An aspartate in a loop of the target, a DUF7716 domain-containing protein, is the most distinctive residue of the site, forming salt bridges with both chains of the starting antibody Fv. All structures and binding outcomes here are computed, not measured.

Target: METEKYVRTPISLEQLFKLDTDMLDEHDLYAKKDIVKFDINTLVYLDDLIDVDDDTDDEIYPSFALNLNLQWLFSGQVISDIIVNTQHQLTNPTVNDYIKNFIYYHKHDCFITF

Starting Fv: VH: QVQLQESGAEVMKPGASVKISCKATGYTFDSPITEWVKQRPGHGLEWIGEIDADLDFTYYNEKFKGKATFTADTSSNTAYMQLSSLTSEDSAVYYCARRDEAHQYWGQGTTLTVSS VL: DIELTQSPATLSVTPGDSVSLSCRASQSILMYLHWYQQKSHESPRLLIKYATKRMSGIPSRFSGSGSGTDFTLSINSVETEDFGMYFCQQKYNLPKTFGGGTKLEIK

Structure prediction before any mutation:
Amino acid sequence: METEKYVRTPISLEQLFKLDTDMLDEHDLYAKKDIVKFDINTLVYLDDLIDVDDDTDDEIYPSFALNLNLQWLFSGQVISDIIVNTQHQLTNPTVNDYIKNFIYYHKHDCFITF
Amino acid sequence: QVQLQESGAEVMKPGASVKISCKATGYTFDSPITEWVKQRPGHGLEWIGEIDADLDFTYYNEKFKGKATFTADTSSNTAYMQLSSLTSEDSAVYYCARRDEAHQYWGQGTTLTVSS
Amino acid sequence: DIELTQSPATLSVTPGDSVSLSCRASQSILMYLHWYQQKSHESPRLLIKYATKRMSGIPSRFSGSGSGTDFTLSINSVETEDFGMYFCQQKYNLPKTFGGGTKLEIK
Repeated sequence: METEKYVRTPISLEQLFKLDTDMLDEHDLYAKKDIVKFDINTLVYLDDLIDVDDDTDDEIYPSFALNLNLQWLFSGQVISDIIVNTQHQLTNPTVNDYIKNFIYYHKHDCFITF
Repeated sequence: QVQLQESGAEVMKPGASVKISCKATGYTFDSPITEWVKQRPGHGLEWIGEIDADLDFTYYNEKFKGKATFTADTSSNTAYMQLSSLTSEDSAVYYCARRDEAHQYWGQGTTLTVSS
Repeated sequence: DIELTQSPATLSVTPGDSVSLSCRASQSILMYLHWYQQKSHESPRLLIKYATKRMSGIPSRFSGSGSGTDFTLSINSVETEDFGMYFCQQKYNLPKTFGGGTKLEIK
């Protein structure tokens, strides 16, 4: 599935892992601030890379993410890396395996050990 | 301003146990995860493991299983590491660390000396 | 466990010199390598995350490069405040592991 078609639209974690990986590193991943638990149906957003004010070191959210009051999660590259990391550990991993690793990485700043 | 305050230096005999505390103070934490790191002179840094404050996820580096035990008290925002069956190899500085989305915070270190 | 091998163990330099510190991983860790500075009697300080991303407040003379198994921390024109220990850490697979460190000292 072509990543650029889904930029600035709500996509589930299941859909996220079905996107082609070629353009993911050109985007950052964002989500609603009120998410308590991530799961296969959780909606996330790809938007422009977060920027930093050179003078204040404050994060500058892209306008779409700011207008929806989203929180930054991490680089879209992390999605590709979750796929690679999971494939190195499991034979024929499922989308649920990728989502388990996503959830762990978001919380622990390290990939899961299966 | 976020601060991690560790308990004070300890001098212990071989075979004893010690409990090191790490109290977080400041306005807001994004993550309840506390990590523990050991540093011996000449041996660099060793990651001991981590604890989620709600105790759902605790991971021990295999080298420290049976040696280290993590607990936490969310009401006081304090994490603990107990070291058991102390030997001279346990003499080190022990750090706690936490992170939020923008920063990483370290305690000042707790020096443990194990001697006869 | 993923081993990180840092070299050299000690670098003796004069302020103004430029240096490179090496960290090698026993397997690919993609870009999940982080660099720390530790001065005498202080806690470690995160300098570079994800191999290349300088932390806020870290001088631009510090830069990171590499991916996979070979990583480099570069300090362009060392200042007197830069002397101390430098450690790499991987956060790719558990357990998280550190390199043995490189001591940067005044010649």

Numbering is sequential along each chain, not by an antibody scheme. Residues without a chain label belong to the target.

The first round makes light-chain Y92H in CDR-L3, where tyrosine rests against Asn85 and Phe111 and shares a backbone hydrogen bond with the latter. Once it is introduced, the Fv becomes a far weaker predicted binder. No reliable pose emerges; perhaps the smaller, more polar ring cannot replace the tyrosine's packing.

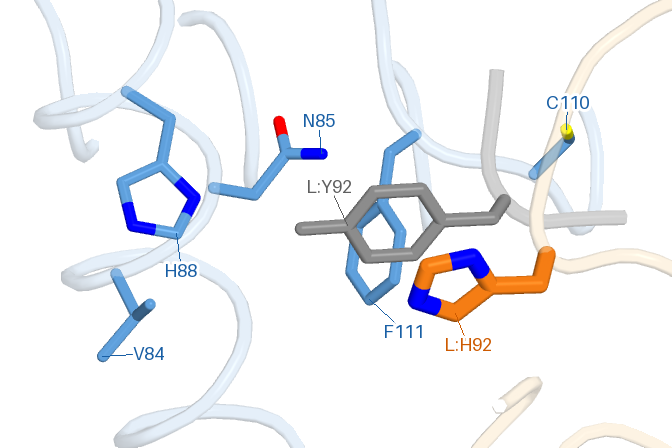
Light-chain Y92H beside Asn85 and Phe111, with the old side chain gray, the new orange and target residues blue. Only one of the repeated predictions is pictured each time, with dashes for its possible hydrogen bonds; the description keeps to bonds found in a majority of the models.

Heavy-chain S31F replaces a CDR-H1 serine that grazes Lys107. The prediction, in summary, is an improvement, and this design becomes the incumbent, the best so far and the basis for further substitutions. Phenylalanine lies against His106 and Lys107, probably burying surface that serine cannot reach.

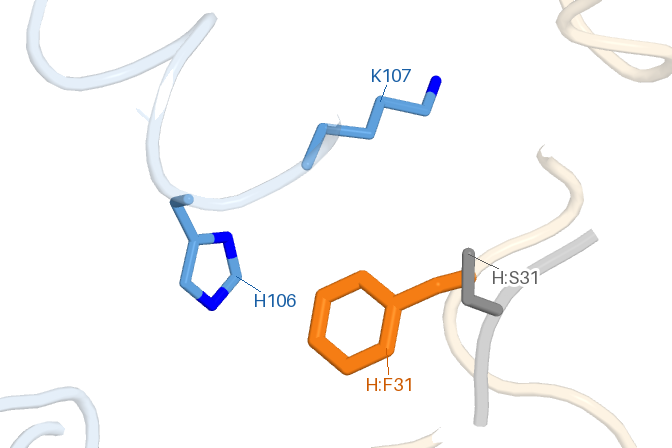
Heavy-chain S31F beside His106 and Lys107.

Round three combines heavy-chain I33D with light-chain Y92R+N93L+L94V. The isoleucine touches Lys107 and His108, while the CDR-L3 trio contacts Asn85, Tyr104, Cys110 and Phe111. The combination probably leaves the modelled Fv binding far less tightly, and it is discarded. Lost nonpolar packing is a plausible cause, but there is no dependable pose and no substitution can be singled out.

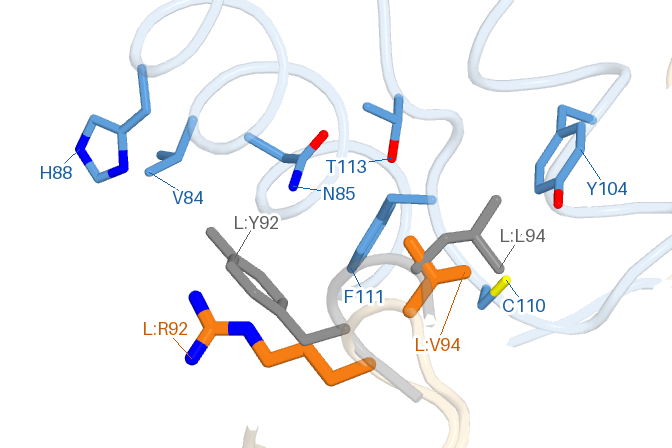
Light-chain Y92R+L94V near Asn85, Tyr104, Cys110 and Phe111.

Heavy-chain A102F enlarges a CDR-H3 alanine that has no stable target contact. It is predicted to be favorable for binding and is carried forward. The ring reaches Ile50, Glu59 and Trp72, suggesting that a longer side chain usefully extends the interface.

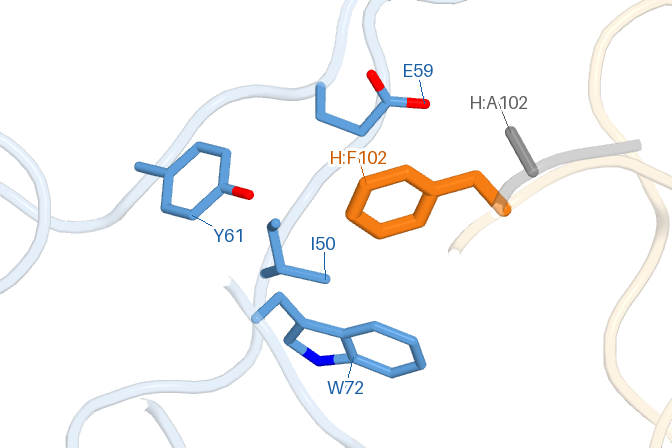
Heavy-chain A102F among Ile50, Glu59, Tyr61 and Trp72.

Round five joins heavy-chain F31L+R99G to light-chain L30F+Y32D. The original heavy-chain pair contacts His106, the Lys107 backbone and Asp109; the light-chain pair contacts Asp81, Tyr105 and Phe111. Together the changes sharply decrease computed affinity, and the incumbent stands. The Fv adopts a different pose, with both heavy-chain positions disengaged and light-chain Phe30 against Leu68 and Asn69. Losing the arginine's hydrogen bonds may contribute, although its effect is not isolated.

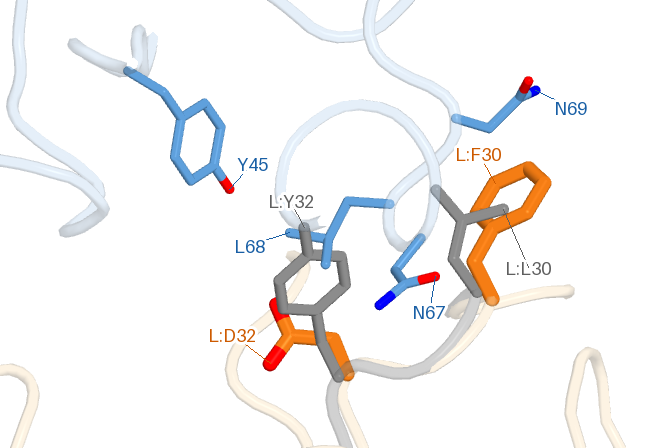
Light-chain L30F+Y32D near Tyr45, Leu68 and Asn69, with the old binder laid onto the new pose.

Round six pairs heavy-chain I33M+L55D with light-chain Y32D+L94K. The heavy-chain isoleucine touches Lys107 and His108, while the CDR-H2 leucine has no steady partner. The light-chain tyrosine meets Asp81, Tyr105 and Phe111, and the CDR-L3 leucine meets Tyr104 and Cys110. The prediction reads as a gain for binding, and all four enter the incumbent.

The methionine keeps the isoleucine's partners, and heavy-chain Asp55 forms a salt bridge with Lys107. Light-chain Asp32 hydrogen-bonds to Tyr105, and light-chain Lys94 to Tyr104 and His108, displacing heavy-chain Glu50 as their partner. Elsewhere, heavy-chain Arg99 gains a salt bridge with Asp109, and heavy-chain His103 bonds to Glu59 and the Asp57 backbone. Better polar complementarity may explain the gain, but the credit belongs to the set.

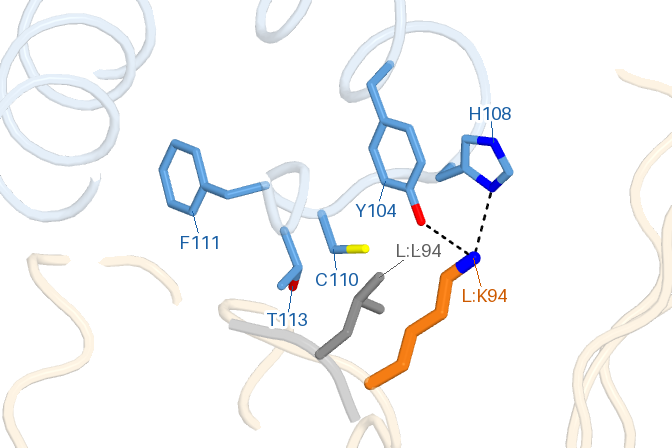
Light-chain L94K beside Tyr104, His108 and Cys110.

Heavy-chain F57K replaces a CDR-H2 ring resting on His108. With it in place, predicted binding is neither appreciably tighter nor weaker, so the incumbent remains. Lysine finds no lasting contact, and heavy-chain Asp55 loses its salt bridge; a new one between light-chain Lys53 and Asp28 may compensate.

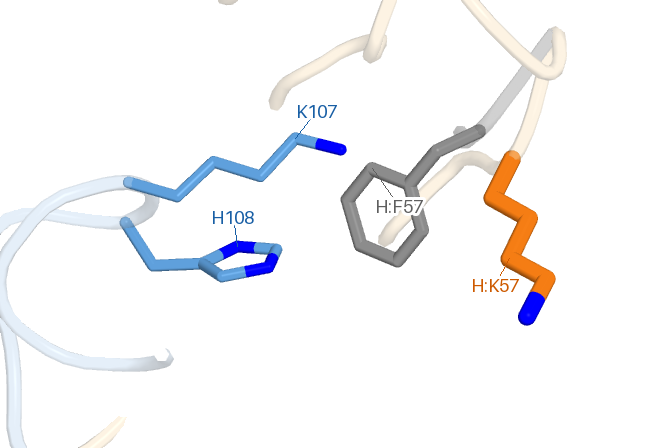
Heavy-chain F57K near Lys107 and His108.

Light-chain M31S shortens a CDR-L1 side chain lying against Gln77. In sum, the computed change is neutral and is not kept. Serine hydrogen-bonds to the same glutamine, apparently a fair exchange for the packing.

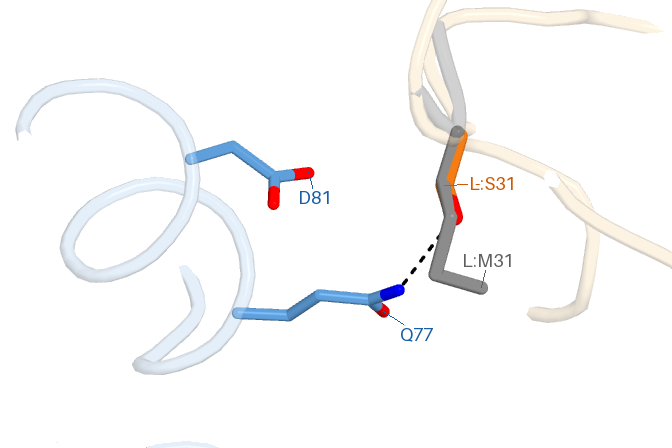
Light-chain M31S near Gln77 and Asp81.

Round nine makes light-chain D32N+K49D+R54Y+K91R. In order, the old residues contact Tyr105 and Phe111, brush Trp72 from the framework, pair with Asp54, and pair with Asp109. The set is expected to leave the Fv binding less tightly and is dropped. The bonds to Tyr105 and Asp109 survive, but light-chain Asp49 and light-chain Tyr54 make no steady contact. Removing positive charge near the acidic loop around Asp54 is one possible cause.

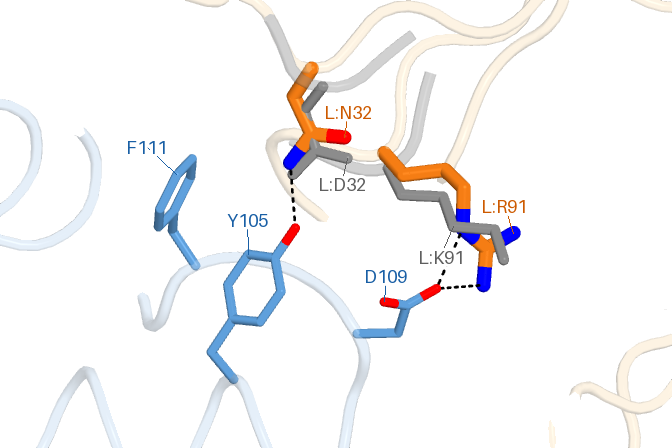
Light-chain D32N+K91R beside Tyr105, Asp109 and Phe111.

Light-chain K94L reverts the lysine that bonds to Tyr104 and His108 and touches Cys110. It is modelled as neutral for binding, and lysine stays. Leucine still meets Cys110, while heavy-chain Glu50 regains its bond to His108, perhaps offsetting the loss.

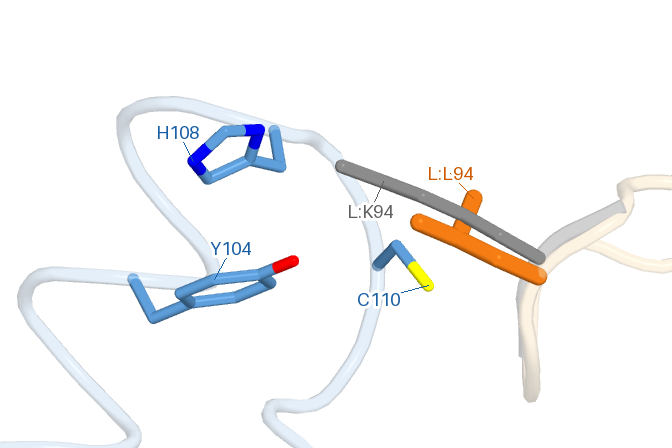
Light-chain K94L beside Tyr104, His108 and Cys110.

Heavy-chain D55N removes a charge paired with Lys107. The change leaves predicted affinity essentially unaltered and is not adopted. Asparagine hydrogen-bonds to that lysine, which may suffice because heavy-chain Asp52 already supplies a countercharge.

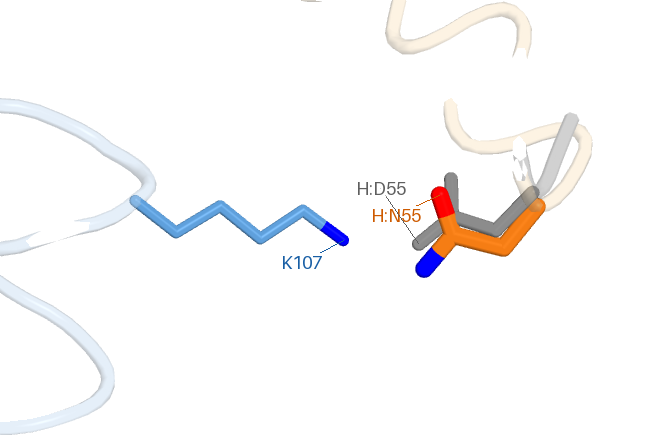
Heavy-chain D55N beside Lys107.

Heavy-chain E50Q alters a CDR-H2 glutamate that now only skims His108. The prediction amounts to a non-event for binding, and the incumbent holds. Glutamine bonds to His108 while heavy-chain Met33 loses contact with Lys107, effects that may cancel.

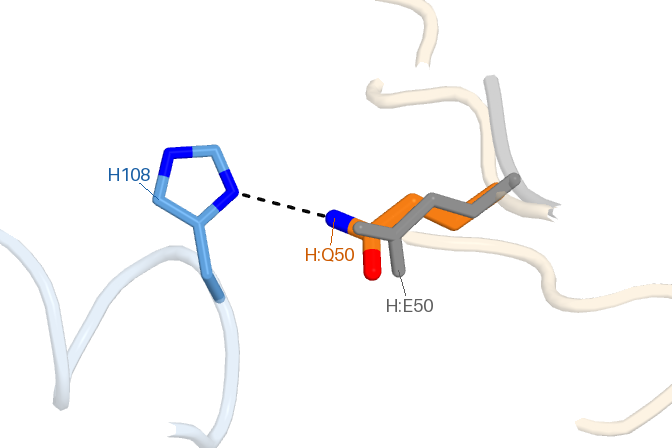
Heavy-chain E50Q beside His108.

Round thirteen combines heavy-chain D55L+H103N with light-chain D32Y+K94L. The outgoing heavy-chain residues bond to Lys107, Asp57 and Glu59, and the light-chain ones to Tyr104, Tyr105 and His108. Once these are introduced, the Fv becomes a weaker predicted binder, and the set is rejected. Both heavy-chain positions disengage and heavy-chain Arg99 loses its salt bridge, although the restored light-chain residues recover their earlier contacts. Since light-chain K94L alone is neutral, the cost probably lies in the other substitutions or in the combination.

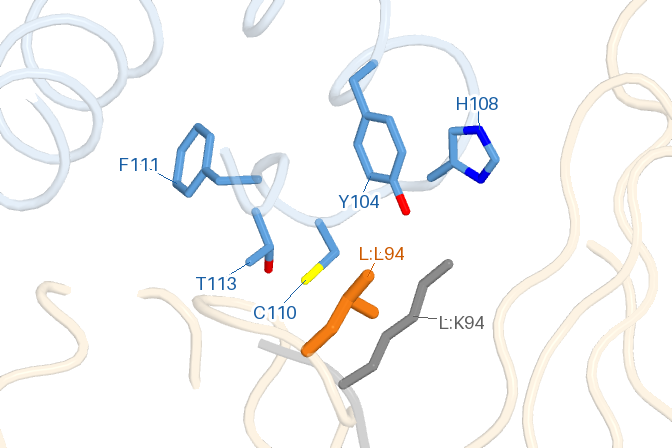
Light-chain K94L among Tyr104, His108, Cys110 and Phe111.

Heavy-chain F102M exchanges the ring that now contacts Ile50, Glu59, Tyr61 and Trp72. Overall, the computed change is neutral, and phenylalanine is retained. Methionine reaches all but Tyr61, suggesting that aromaticity is dispensable.

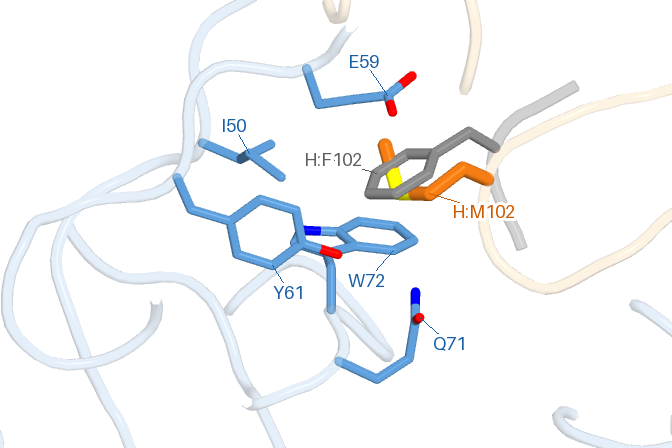
Heavy-chain F102M among Ile50, Glu59, Tyr61 and Trp72.

Light-chain D32R reverses the charge of a residue that bonds to Tyr105 and touches Phe111. It probably leaves the modelled Fv binding less tightly, so aspartate stays. Arginine keeps both partners and adds a salt bridge with Asp81, so its own contacts do not explain the result. Its bulk may disturb other residues: light-chain Tyr50 loses packing against Gln77 and Val78, and heavy-chain His103 loses its bond to Asp57.

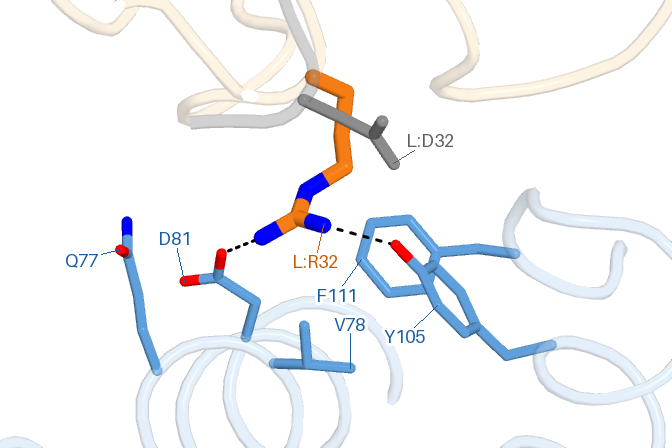
Light-chain D32R near Asp81, Tyr105 and Phe111.

Heavy-chain F102D puts an acid in place of the ring contacting Ile50, Glu59, Tyr61 and Trp72. It is predicted to be roughly neutral for binding and is not kept. Aspartate touches only the like-charged Glu59, which leaves the tolerance unexplained and cautions against attributing phenylalanine's earlier gain to hydrophobic packing alone.

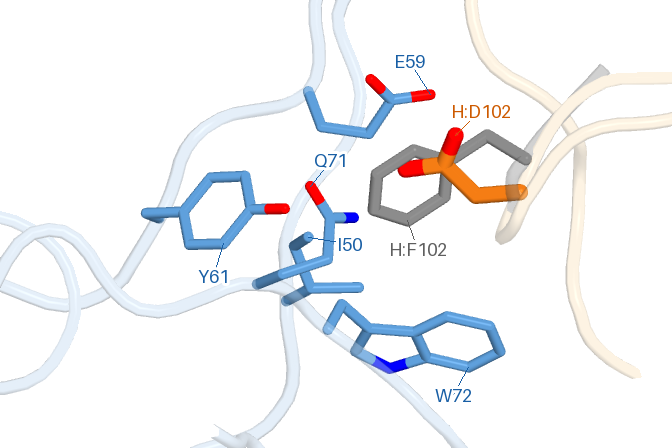
Heavy-chain F102D among Ile50, Glu59, Tyr61 and Trp72.

The best design overall is that of round six, carrying heavy-chain S31F+I33M+L55D+A102F and light-chain Y32D+L94K. It is predicted to bind far better than the starting Fv, through a confidently modelled interface.

Its sequence: VH: QVQLQESGAEVMKPGASVKISCKATGYTFDFPMTEWVKQRPGHGLEWIGEIDADDDFTYYNEKFKGKATFTADTSSNTAYMQLSSLTSEDSAVYYCARRDEFHQYWGQGTTLTVSS VL: DIELTQSPATLSVTPGDSVSLSCRASQSILMDLHWYQQKSHESPRLLIKYATKRMSGIPSRFSGSGSGTDFTLSINSVETEDFGMYFCQQKYNKPKTFGGGTKLEIK

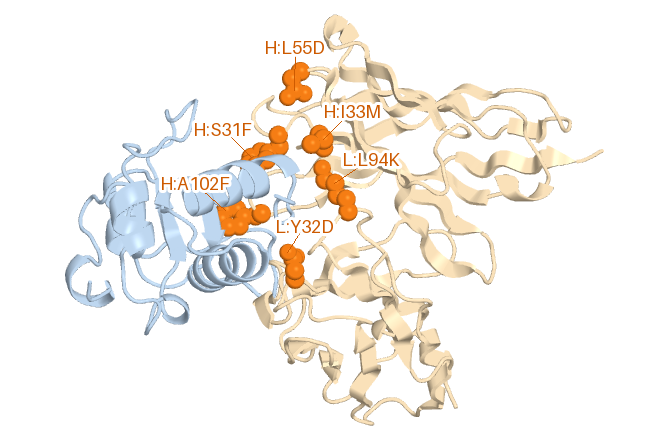
The whole final complex, with the target pale blue, the binder pale orange and side chains that differ from the start as orange spheres.

The predictions favor a binder that surrounds the target segment from Tyr104 to Phe111. Basic side chains, heavy-chain Arg99 and light-chain Lys91, meet Asp109, while heavy-chain Asp52 and an acid or amide at heavy-chain position 55 meet Lys107. Aromatic packing flanks these pairs, with heavy-chain Phe31 on His106 and light-chain Tyr92 on Phe111, each supported by a single substitution. At light-chain position 32, aspartate is preferred to arginine. Farther out, heavy-chain His103 and light-chain Arg54 offer hydrogen bonds and positive charge to the acidic loop, although their value is inferred only from combined changes.

At heavy-chain position 102, phenylalanine is favored over alanine, with methionine and aspartate doing about as well as the ring. Heavy-chain positions 50 and 57 and light-chain positions 31 and 94 tolerate the single substitutions tried. The predictions disfavor histidine at light-chain position 92 and combinations that strip CDR-L3 packing or several polar contacts at once, and they give no reason to assume that an added salt bridge improves a design.